# Designing a minibinder for a Crenobacter protein

The target is a chalcone isomerase domain-containing protein from Crenobacter, possibly one domain of it.

Target sequence: MSAKFNSLVLSACLALMAGLAHALPPALAQTPALEVLGKGTMRWFGLKLYDAALFTPAGAPWQAGAPYALELRYARAFEGEALARSSGDEIARQGVPQAEIERYVELLRGVFPDVAAGDVIVGARRADGGASFWHNGRPVGRIDDPVFARRFFGIWLAPTTREPALRRALTKEGR

Starting binder: SILLKILEDPEEGKKFIEQVAKNSNGKMSDEKKEQLREAYRNGDYEKVFEILKEIISTHRSIYRLFKSR

In silico complex, binder last:
């Protein structure tokens, strides 16, 4: 039942996502062809925060040192300030020193907009190791520090993630 | 706040409170779970927020999102 409902909704979403896959920022369209590897939903006590999709070159297994993109479609409105502070809290789970957390939050304040329900944030690890960010297809900033980029995407993709089921859905890894 | 709007929605608020109570093993006594449910049934959202703050330390980053303006 859930799988059949998801298939019907997914087919309609894939038609819209085919239009929105064209909506991956043009700069990412020039990166080696990024294709969906995996998808998942982030929930907090049953409350949906967002749907996530991880894009990798040709849909290949995720590699931390390769280009990739994480697309978040928000289910609810959130303030950019809250997104930045929340991201810092999640990065801290990787054992990152507090001084670096504060620096990262400041960097994220410079790129995170307020989001409305239905809004899309795309974060991409570039080939040079830095991170680029878009909101609804429009660039909202770049952060060139590759250690930051690794730690930021580590929120979802590192073994220390708060959400191991989401990590497995995004990467399709058994371990 | 986003959380207040959730609590005021009869279906979504009820589901949220039950999910918190259900998934708070080791962090909330059965007595505190019942206090949470009772506060919610009575519409005492200030009490709900106080109880939630005491027990949602492992989800602080996401709680912060839902409590933001």
């Amino acid at each position: 039942m859930s799988a059949k409902f998801n298939s019907l909704v997914l087919s309609a979403c894939l038609a819209l996502m085919a239009g929105l896959a064209h909506a991956l920022p043009p700069a990412l369209a020039q990166t080696p062809a990024l294709e969906v590897l995996g998808k998942g939903t982030m929930r907090w006590f049953g409350l949906k925060l967002y749907d996530a999709a991880l894009f990798t070159p040709a849909g290949a297994p995720w590699q931390a040192g390769a280009p990739y993109a994480l697309e978040l479609r928000y289910a609810r409105a959130f303030e950019g300030e809250a997104l930045a502070r929340s991201s810092g809290d999640e990065i801290a789970r990787q054992g990152v020193p507090q001084a670096e957390i504060e620096r990262y939050v400041e960097l994220l304040r410079g790129v995170f907009p307020d989001v409305a329900a239905g809004d899309v944030i795309v974060g991409a690890r570039r080939a040079d190791g830095g991170a680029s960010f878009w909101h609804n297809g429009r660039p909202v900033g770049r952060i060139d520090d590759p250690v930051f980029a690794r730690r930021f995407f580590g929120i979802w993709l590192a073994p220390t993630t708060r959400e191991p089921a989401l990590r497995r859905a995004l990467t399709k890894e058994g371990r | 706040s986003i959380l207040l709007k959730i609590l005021e929605d009869p279906e979504e608020g009820k589901k949220f409170i039950e999910q918190v109570a259900k998934n708070s093993n080791g962090k909330m006594s059965d007595e505190k779970k019942e206090q949470l449910r009772e506060a919610y049934r009575n519409g005492d959202y200030e009490k709900v927020f106080e109880i939630l703050k005491e027990i949602i330390s492992t989800h602080r980053s996401i709680y912060r999102l839902f409590k933001s303006r």

Every complex here is a computed model, and every binding outcome is a prediction drawn from it, not a measurement.

## Binder helices 2 and 5

Problem: The binder's A21, in helix 2, makes no steady contact with the target. What does A21V do?

Solution: The candidate is predicted to bind worse, so the starting design remains the running best. V21 makes no steady contact either, while binder I56, Y63 and F66 lose some packing. Valine suits helices less well than alanine and may shift the fold.

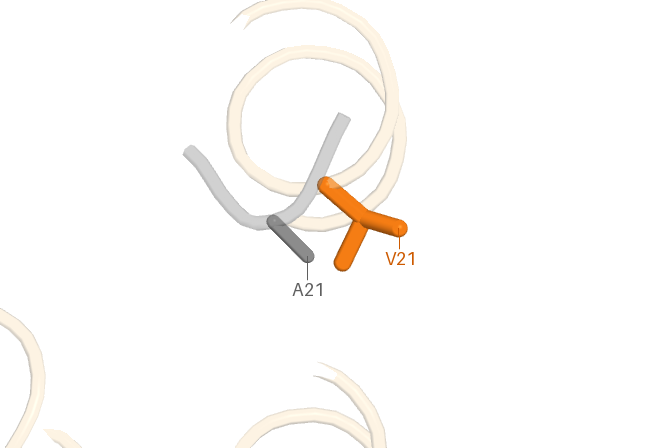
A21V, with no target residue near enough to draw; close-ups show old side chains in gray, new ones in orange and target residues in blue. Only one of the repeated predictions is pictured each time, with dashes for its possible hydrogen bonds; the discussion ignores those that don't recur across predictions.

Problem: Binder I2 rests on target F78, I62 on target M42, W44 and L49, and Y63 on target W44. How do I2S, I62T and Y63M fare together?

Solution: The predicted loss is large, and the candidate is dropped. It cannot be placed reliably on the target. Weakened hydrophobic packing is a plausible cause, but no single substitution can be blamed.

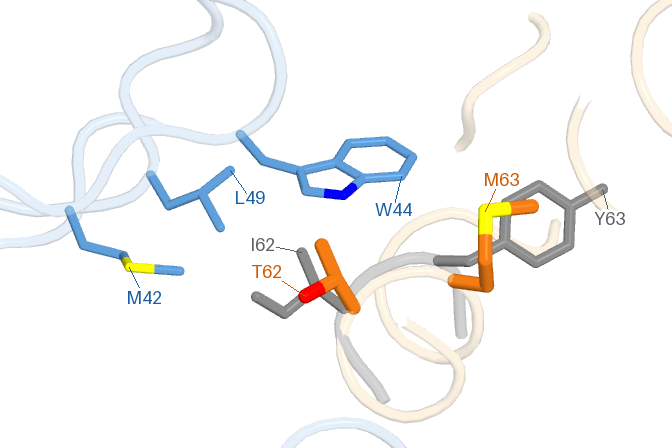
I62T and Y63M beside target M42, W44 and L49.

Problem: What if Y63I alone replaces the binder's helix 5 tyrosine, which lies against target W44?

Solution: This is expected to be a much weaker binder and is not kept. The model finds no dependable binding position. Isoleucine, like methionine, lacks the flat ring that may fit against tryptophan or support the binder's fold.

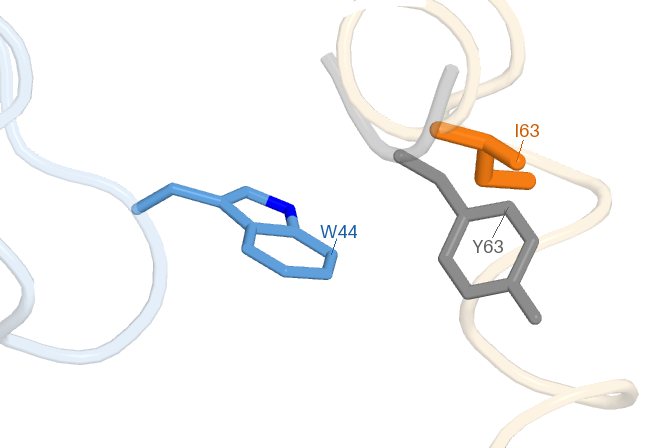
Y63I next to target W44.

## The charged contacts

Problem: Binder I6 touches target L47. S61 packs against target S86, D89 and E90, hydrogen bonding to S86 and E90. R64 forms a salt bridge with target D89, close to the like-charged target R85. What follows from I6M, S61R and R64A?

Solution: The trio is expected to hurt badly and is discarded. No trustworthy complex emerges. Arginine may be too bulky at 61, and alanine cannot form the salt bridge, but these effects are not separated.

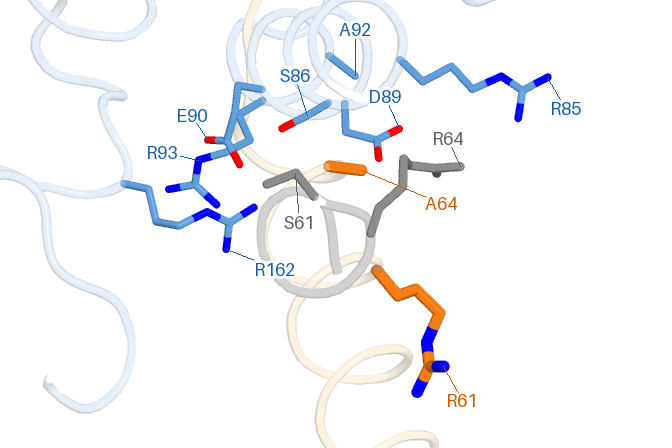
S61R and R64A, overlaid on the earlier design's pose, with target R85, S86, D89, E90, A92, R93 and R162.

Problem: Binder E12, in helix 2, packs against target L47 and forms a salt bridge with target R76. What is the effect of E12P?

Solution: Predicted binding is far worse, and the running best stands. The binder's placement becomes uncertain. Proline removes the negative charge and may also distort the helix.

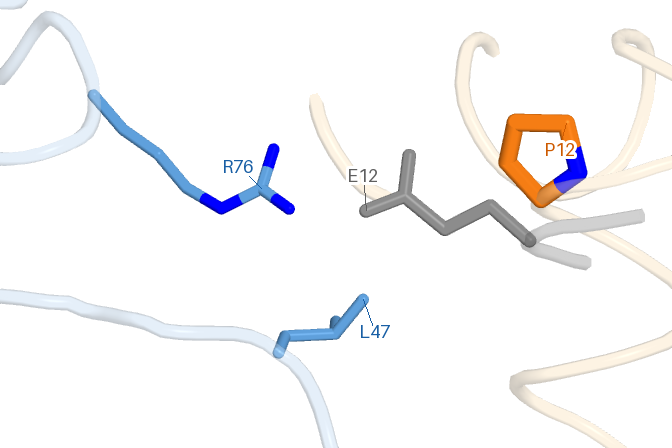
E12P near target L47 and R76.

## The hydrophobic face

Problem: Binder I2 contacts target F78, R60 only grazes target D89, and F66 spreads over target W44, L47, L49, R76 and F78. Where do I2V, R60P and F66M lead?

Solution: This candidate is expected to be a stronger binder and becomes the running best. V2 keeps target F78, P60 brushes target D89 and R162, and M66 retains only target W44 and F78. Binder I6 now reaches target R76, and H59 reaches target R162. Proline may steady the start of helix 5, and the smaller side chains may ease the fit, though the credit cannot be divided.

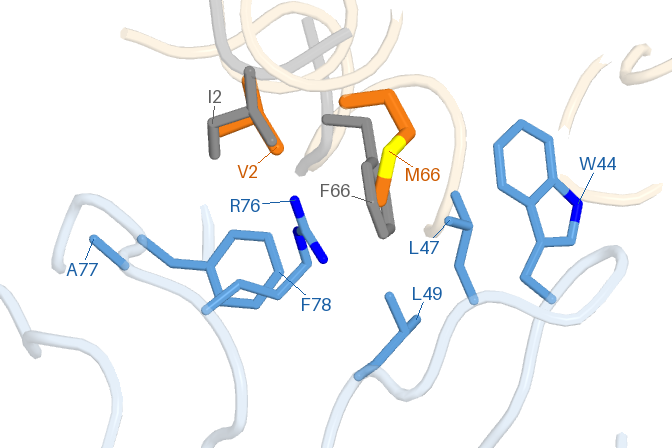
F66M and I2V among target W44, L47, L49, R76, A77 and F78.

Problem: Binder I6 lies against target L47 and R76, F16 covers target W44, F45 and L47, and R69 forms a salt bridge with target E79. What comes of I6Q, F16Y and R69L?

Solution: A large predicted loss rules the candidate out. It has no reliable docked position. Polar groups on the hydrophobic face and the missing salt bridge could each contribute.

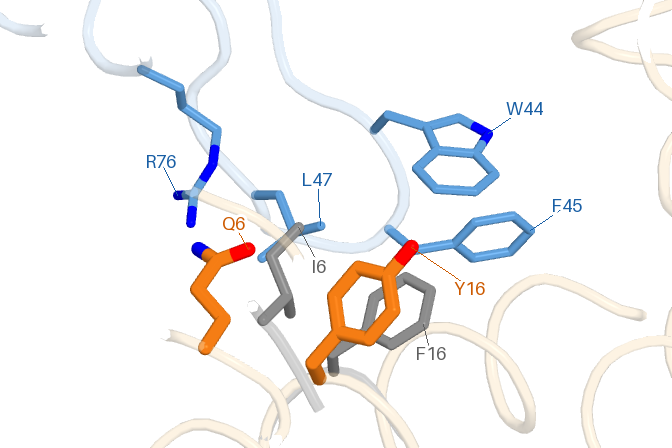
F16Y and I6Q, superimposed on the earlier design's pose, with target W44, F45, L47 and R76.

Problem: Binder I56 meets target W44, H59 meets target R162, and I62 sits on target M42, W44 and L49. How does the binder respond to I56F, H59S and I62T?

Solution: It is predicted to bind worse, and the substitutions are left behind. F56 adds target F45 and S59 hydrogen bonds to target R162, but T62 keeps only target W44. Binder S61 also loses its hold on target S86. These lost contacts may outweigh the new ones.

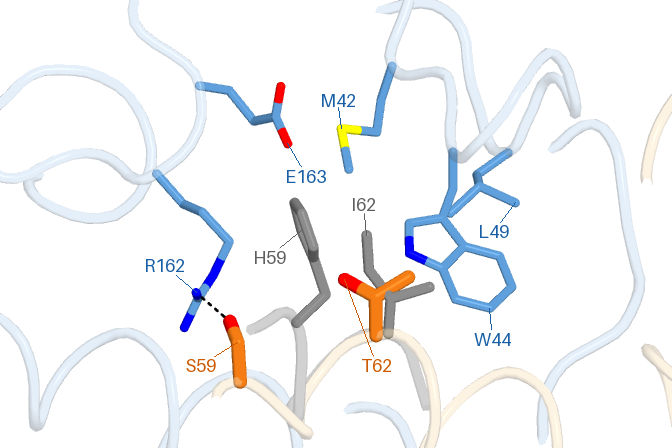
I62T and H59S with target M42, W44, L49, R162 and E163.

## The start of helix 5 and the rim of the site

Problem: Binder K15 has no steady target partner, N23 touches target F45, and S61 nestles against target S86, D89 and E90. What happens with K15I, N23Q and S61G?

Solution: Together they are expected to hurt severely, so the running best is unchanged. The model cannot settle on a complex, leaving no contacts to show which substitution matters.

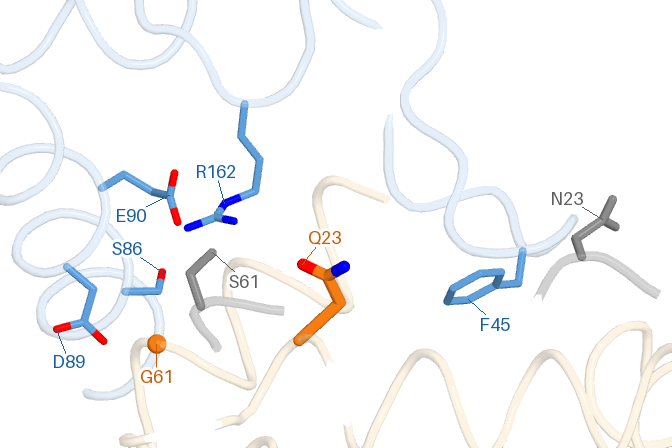
S61G and N23Q with target F45, S86, D89, E90 and R162.

Problem: Binder S61 hydrogen bonds to target S86 and E90 and packs against target D89. What does S61G do by itself?

Solution: It brings a predicted gain and joins the running best. G61 makes backbone hydrogen bonds to target S86 and E90. Binder H59 now packs against target E90, and P60 against target D89 and R162. Removing the side chain probably lets this turn approach the target more closely. The previous candidate's predicted loss therefore seems to involve K15I or N23Q.

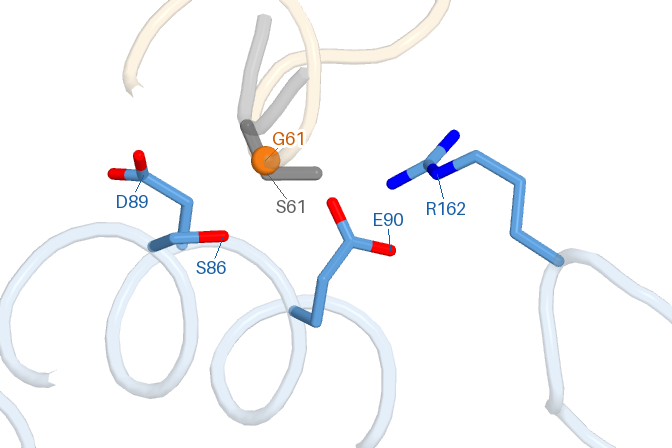
S61G facing target S86, D89, E90 and R162.

Problem: Binder K15 makes no steady target contact, Q19 leans on target F45, and T58 skims target R162. What do K15I, Q19S and T58D offer?

Solution: The candidate is expected to be a weaker binder and is set aside. I15 finds no partner, S19 hydrogen bonds to the backbone of target F45, and D58 makes a backbone hydrogen bond with target R162. However, binder E12, I55 and H59 lose packing against target L47, F45 and E90, respectively. The new bonds apparently do not compensate.

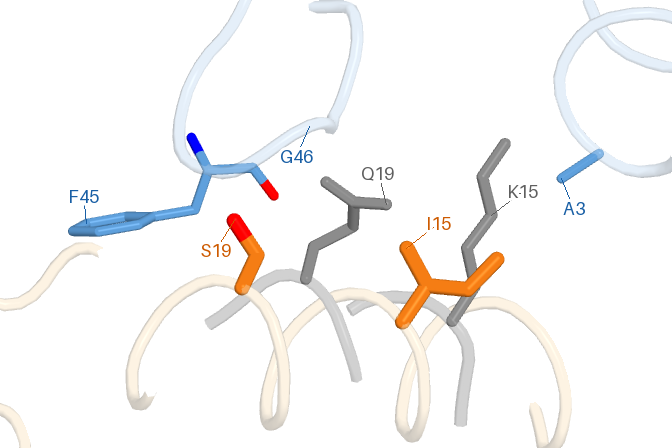
Q19S and K15I with target A3, F45 and G46.

## The surface around target W44

Problem: Binder I56, in helix 4, packs against target W44. Does I56F alone change the prediction?

Solution: Yes, it is predicted to bind worse, so isoleucine stays. F56 still touches target W44, and the contacts do not explain the difference.

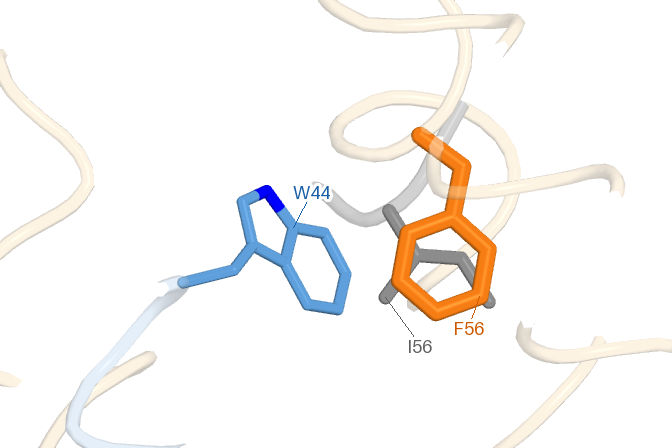
I56F beside target W44.

Problem: Binder K15 lacks a steady target contact, I62 spans target M42, W44 and L49, and R69 barely reaches target E79. How do K15I, I62T and R69N compare with the running best?

Solution: They give a large predicted loss and are not carried forward. I15 and N69 engage the target no more than their predecessors. T62 keeps only target W44, and binder H59 loses target E90 and E163. Threonine is a likely suspect, though it is not isolated here.

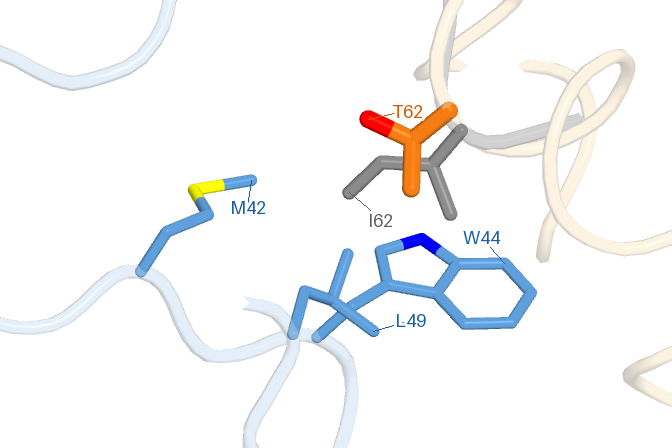
I62T with target M42, W44 and L49.

## The binder's loops and their neighboring helices

Problem: Binder H59, in the loop before helix 5, packs against target E90 and R162 and hydrogen bonds to target E163. What about H59D?

Solution: Aspartate is expected to hurt greatly, and histidine is retained. No convincing complex forms in the model. The shorter side chain may miss histidine's contacts, and its negative charge may repel the two target glutamates.

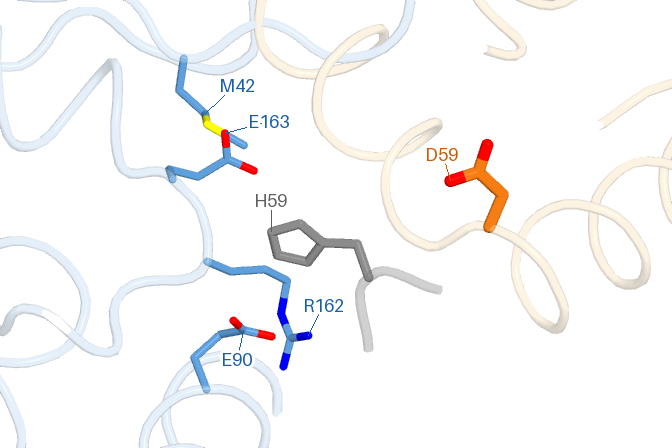
H59D, placed on the earlier design's pose, with target M42, E90, R162 and E163.

Problem: Binder Q19 packs against target F45, N23 just brushes it, and the loop residue S24 has no steady target contact. What results from Q19S, N23Q and S24A?

Solution: This is expected to be a far weaker binder and is passed over. Its position on the target is unresolved. It shares N23Q with an earlier candidate that also had no reliable placement.

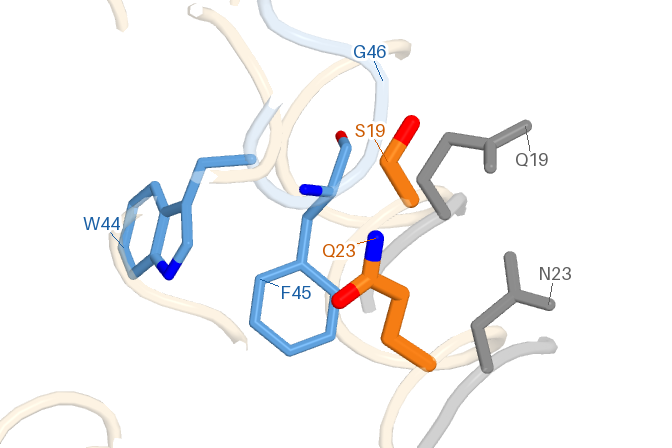
Q19S and N23Q, laid over the earlier design's pose, with target W44, F45 and G46.

Problem: Binder N23 has only glancing contact with target F45. What does N23Q do alone?

Solution: The predicted loss is large, so asparagine stays. Again the binder cannot be placed with confidence, and this substitution could account for both earlier results that include it. So light a contact explains little; asparagine may instead help shape the end of helix 2.

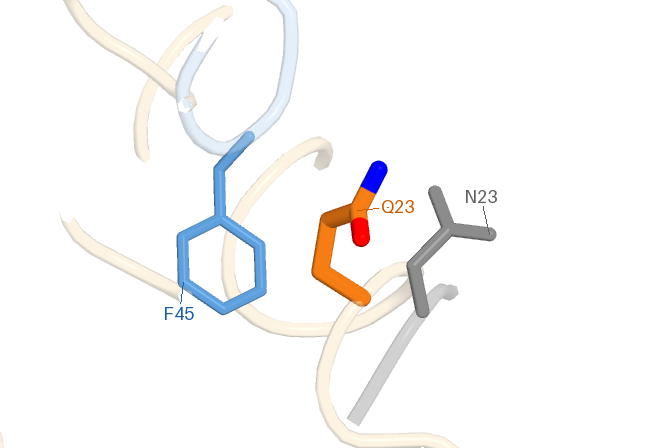
N23Q, overlaid on the earlier design's pose, near target F45.

Problem: Binder H59 contacts target E90, R162 and E163. How does H59S fare on its own?

Solution: It is predicted to bind much worse and is not adopted. S59 makes no steady contact, and binder P60, I62 and R64 lose packing against target R162, L49 and S86, respectively. Since aspartate also fares poorly, histidine's size and hydrogen bonding probably help seat this region.

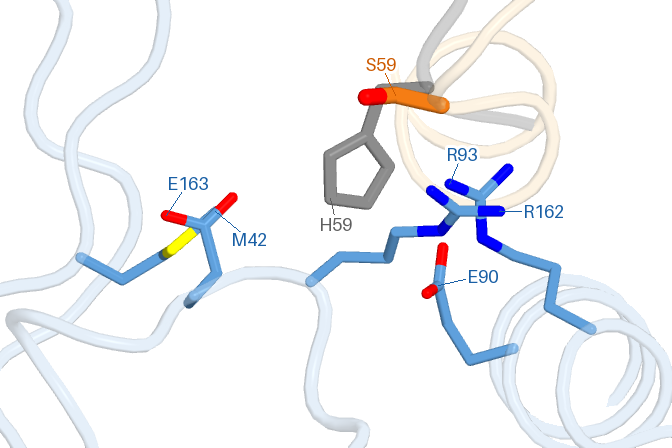
H59S with target M42, E90, R93, R162 and E163.

Problem: Binder I62 packs against target M42, W44 and L49. What is the effect of I62T alone?

Solution: It is expected to hurt a great deal, and the running best holds. As before, T62 keeps only target W44. Binder H59 loses target E90 and E163, and P60 loses target D89. Threonine seems too small and polar to fill this hydrophobic site. The earlier combination with I56F and H59S shows a milder predicted loss on the S61 background, so these effects may not simply add.

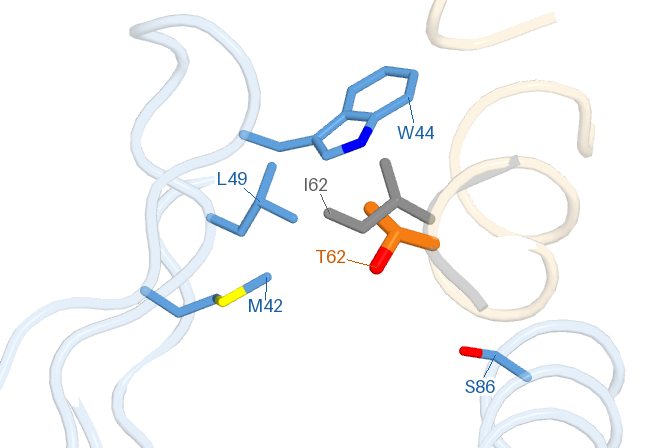
I62T among target M42, W44, L49 and S86.

## What the target asks of a binder

The best design carries I2V, R60P, S61G and F66M. It is predicted to bind far better than the starting design, with a confidently modeled interface.

Final binder: SVLLKILEDPEEGKKFIEQVAKNSNGKMSDEKKEQLREAYRNGDYEKVFEILKEIISTHPGIYRLMKSR

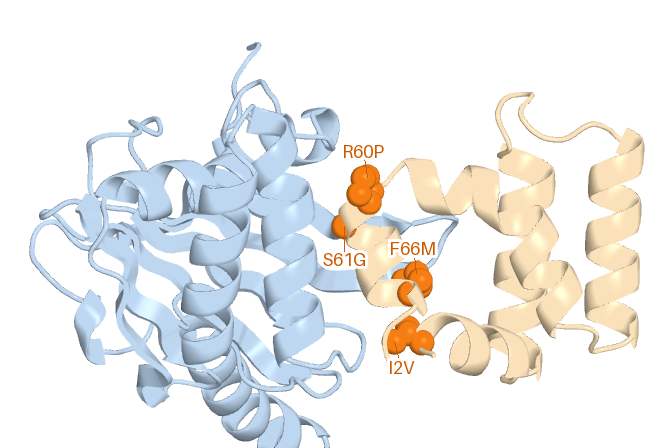
The final complex, with the target in pale blue, the binder in pale orange and side chains that differ from the start as orange spheres.

The predictions favor hydrophobic coverage of target M42, W44, F45, L47, L49 and F78. Binder V2, I6, F16, V20, I55, I56, I62, L65 and M66 supply it. Isoleucine is preferred to threonine at 62 and to phenylalanine at 56.

Against target S86, D89, E90, R162 and E163, they favor histidine at binder position 59 and glycine at 61, whose backbone makes the hydrogen bonds. Proline at 60 fits between them, though it is never tested alone. Binder E12 and R64 provide salt bridges to target R76 and D89.

The predictions argue against serine or aspartate at binder position 59, proline at 12, valine at 21, glutamine at 23 and isoleucine at 63. The last three positions have little or no target contact in the final model, so a side chain may matter even without packing against the target.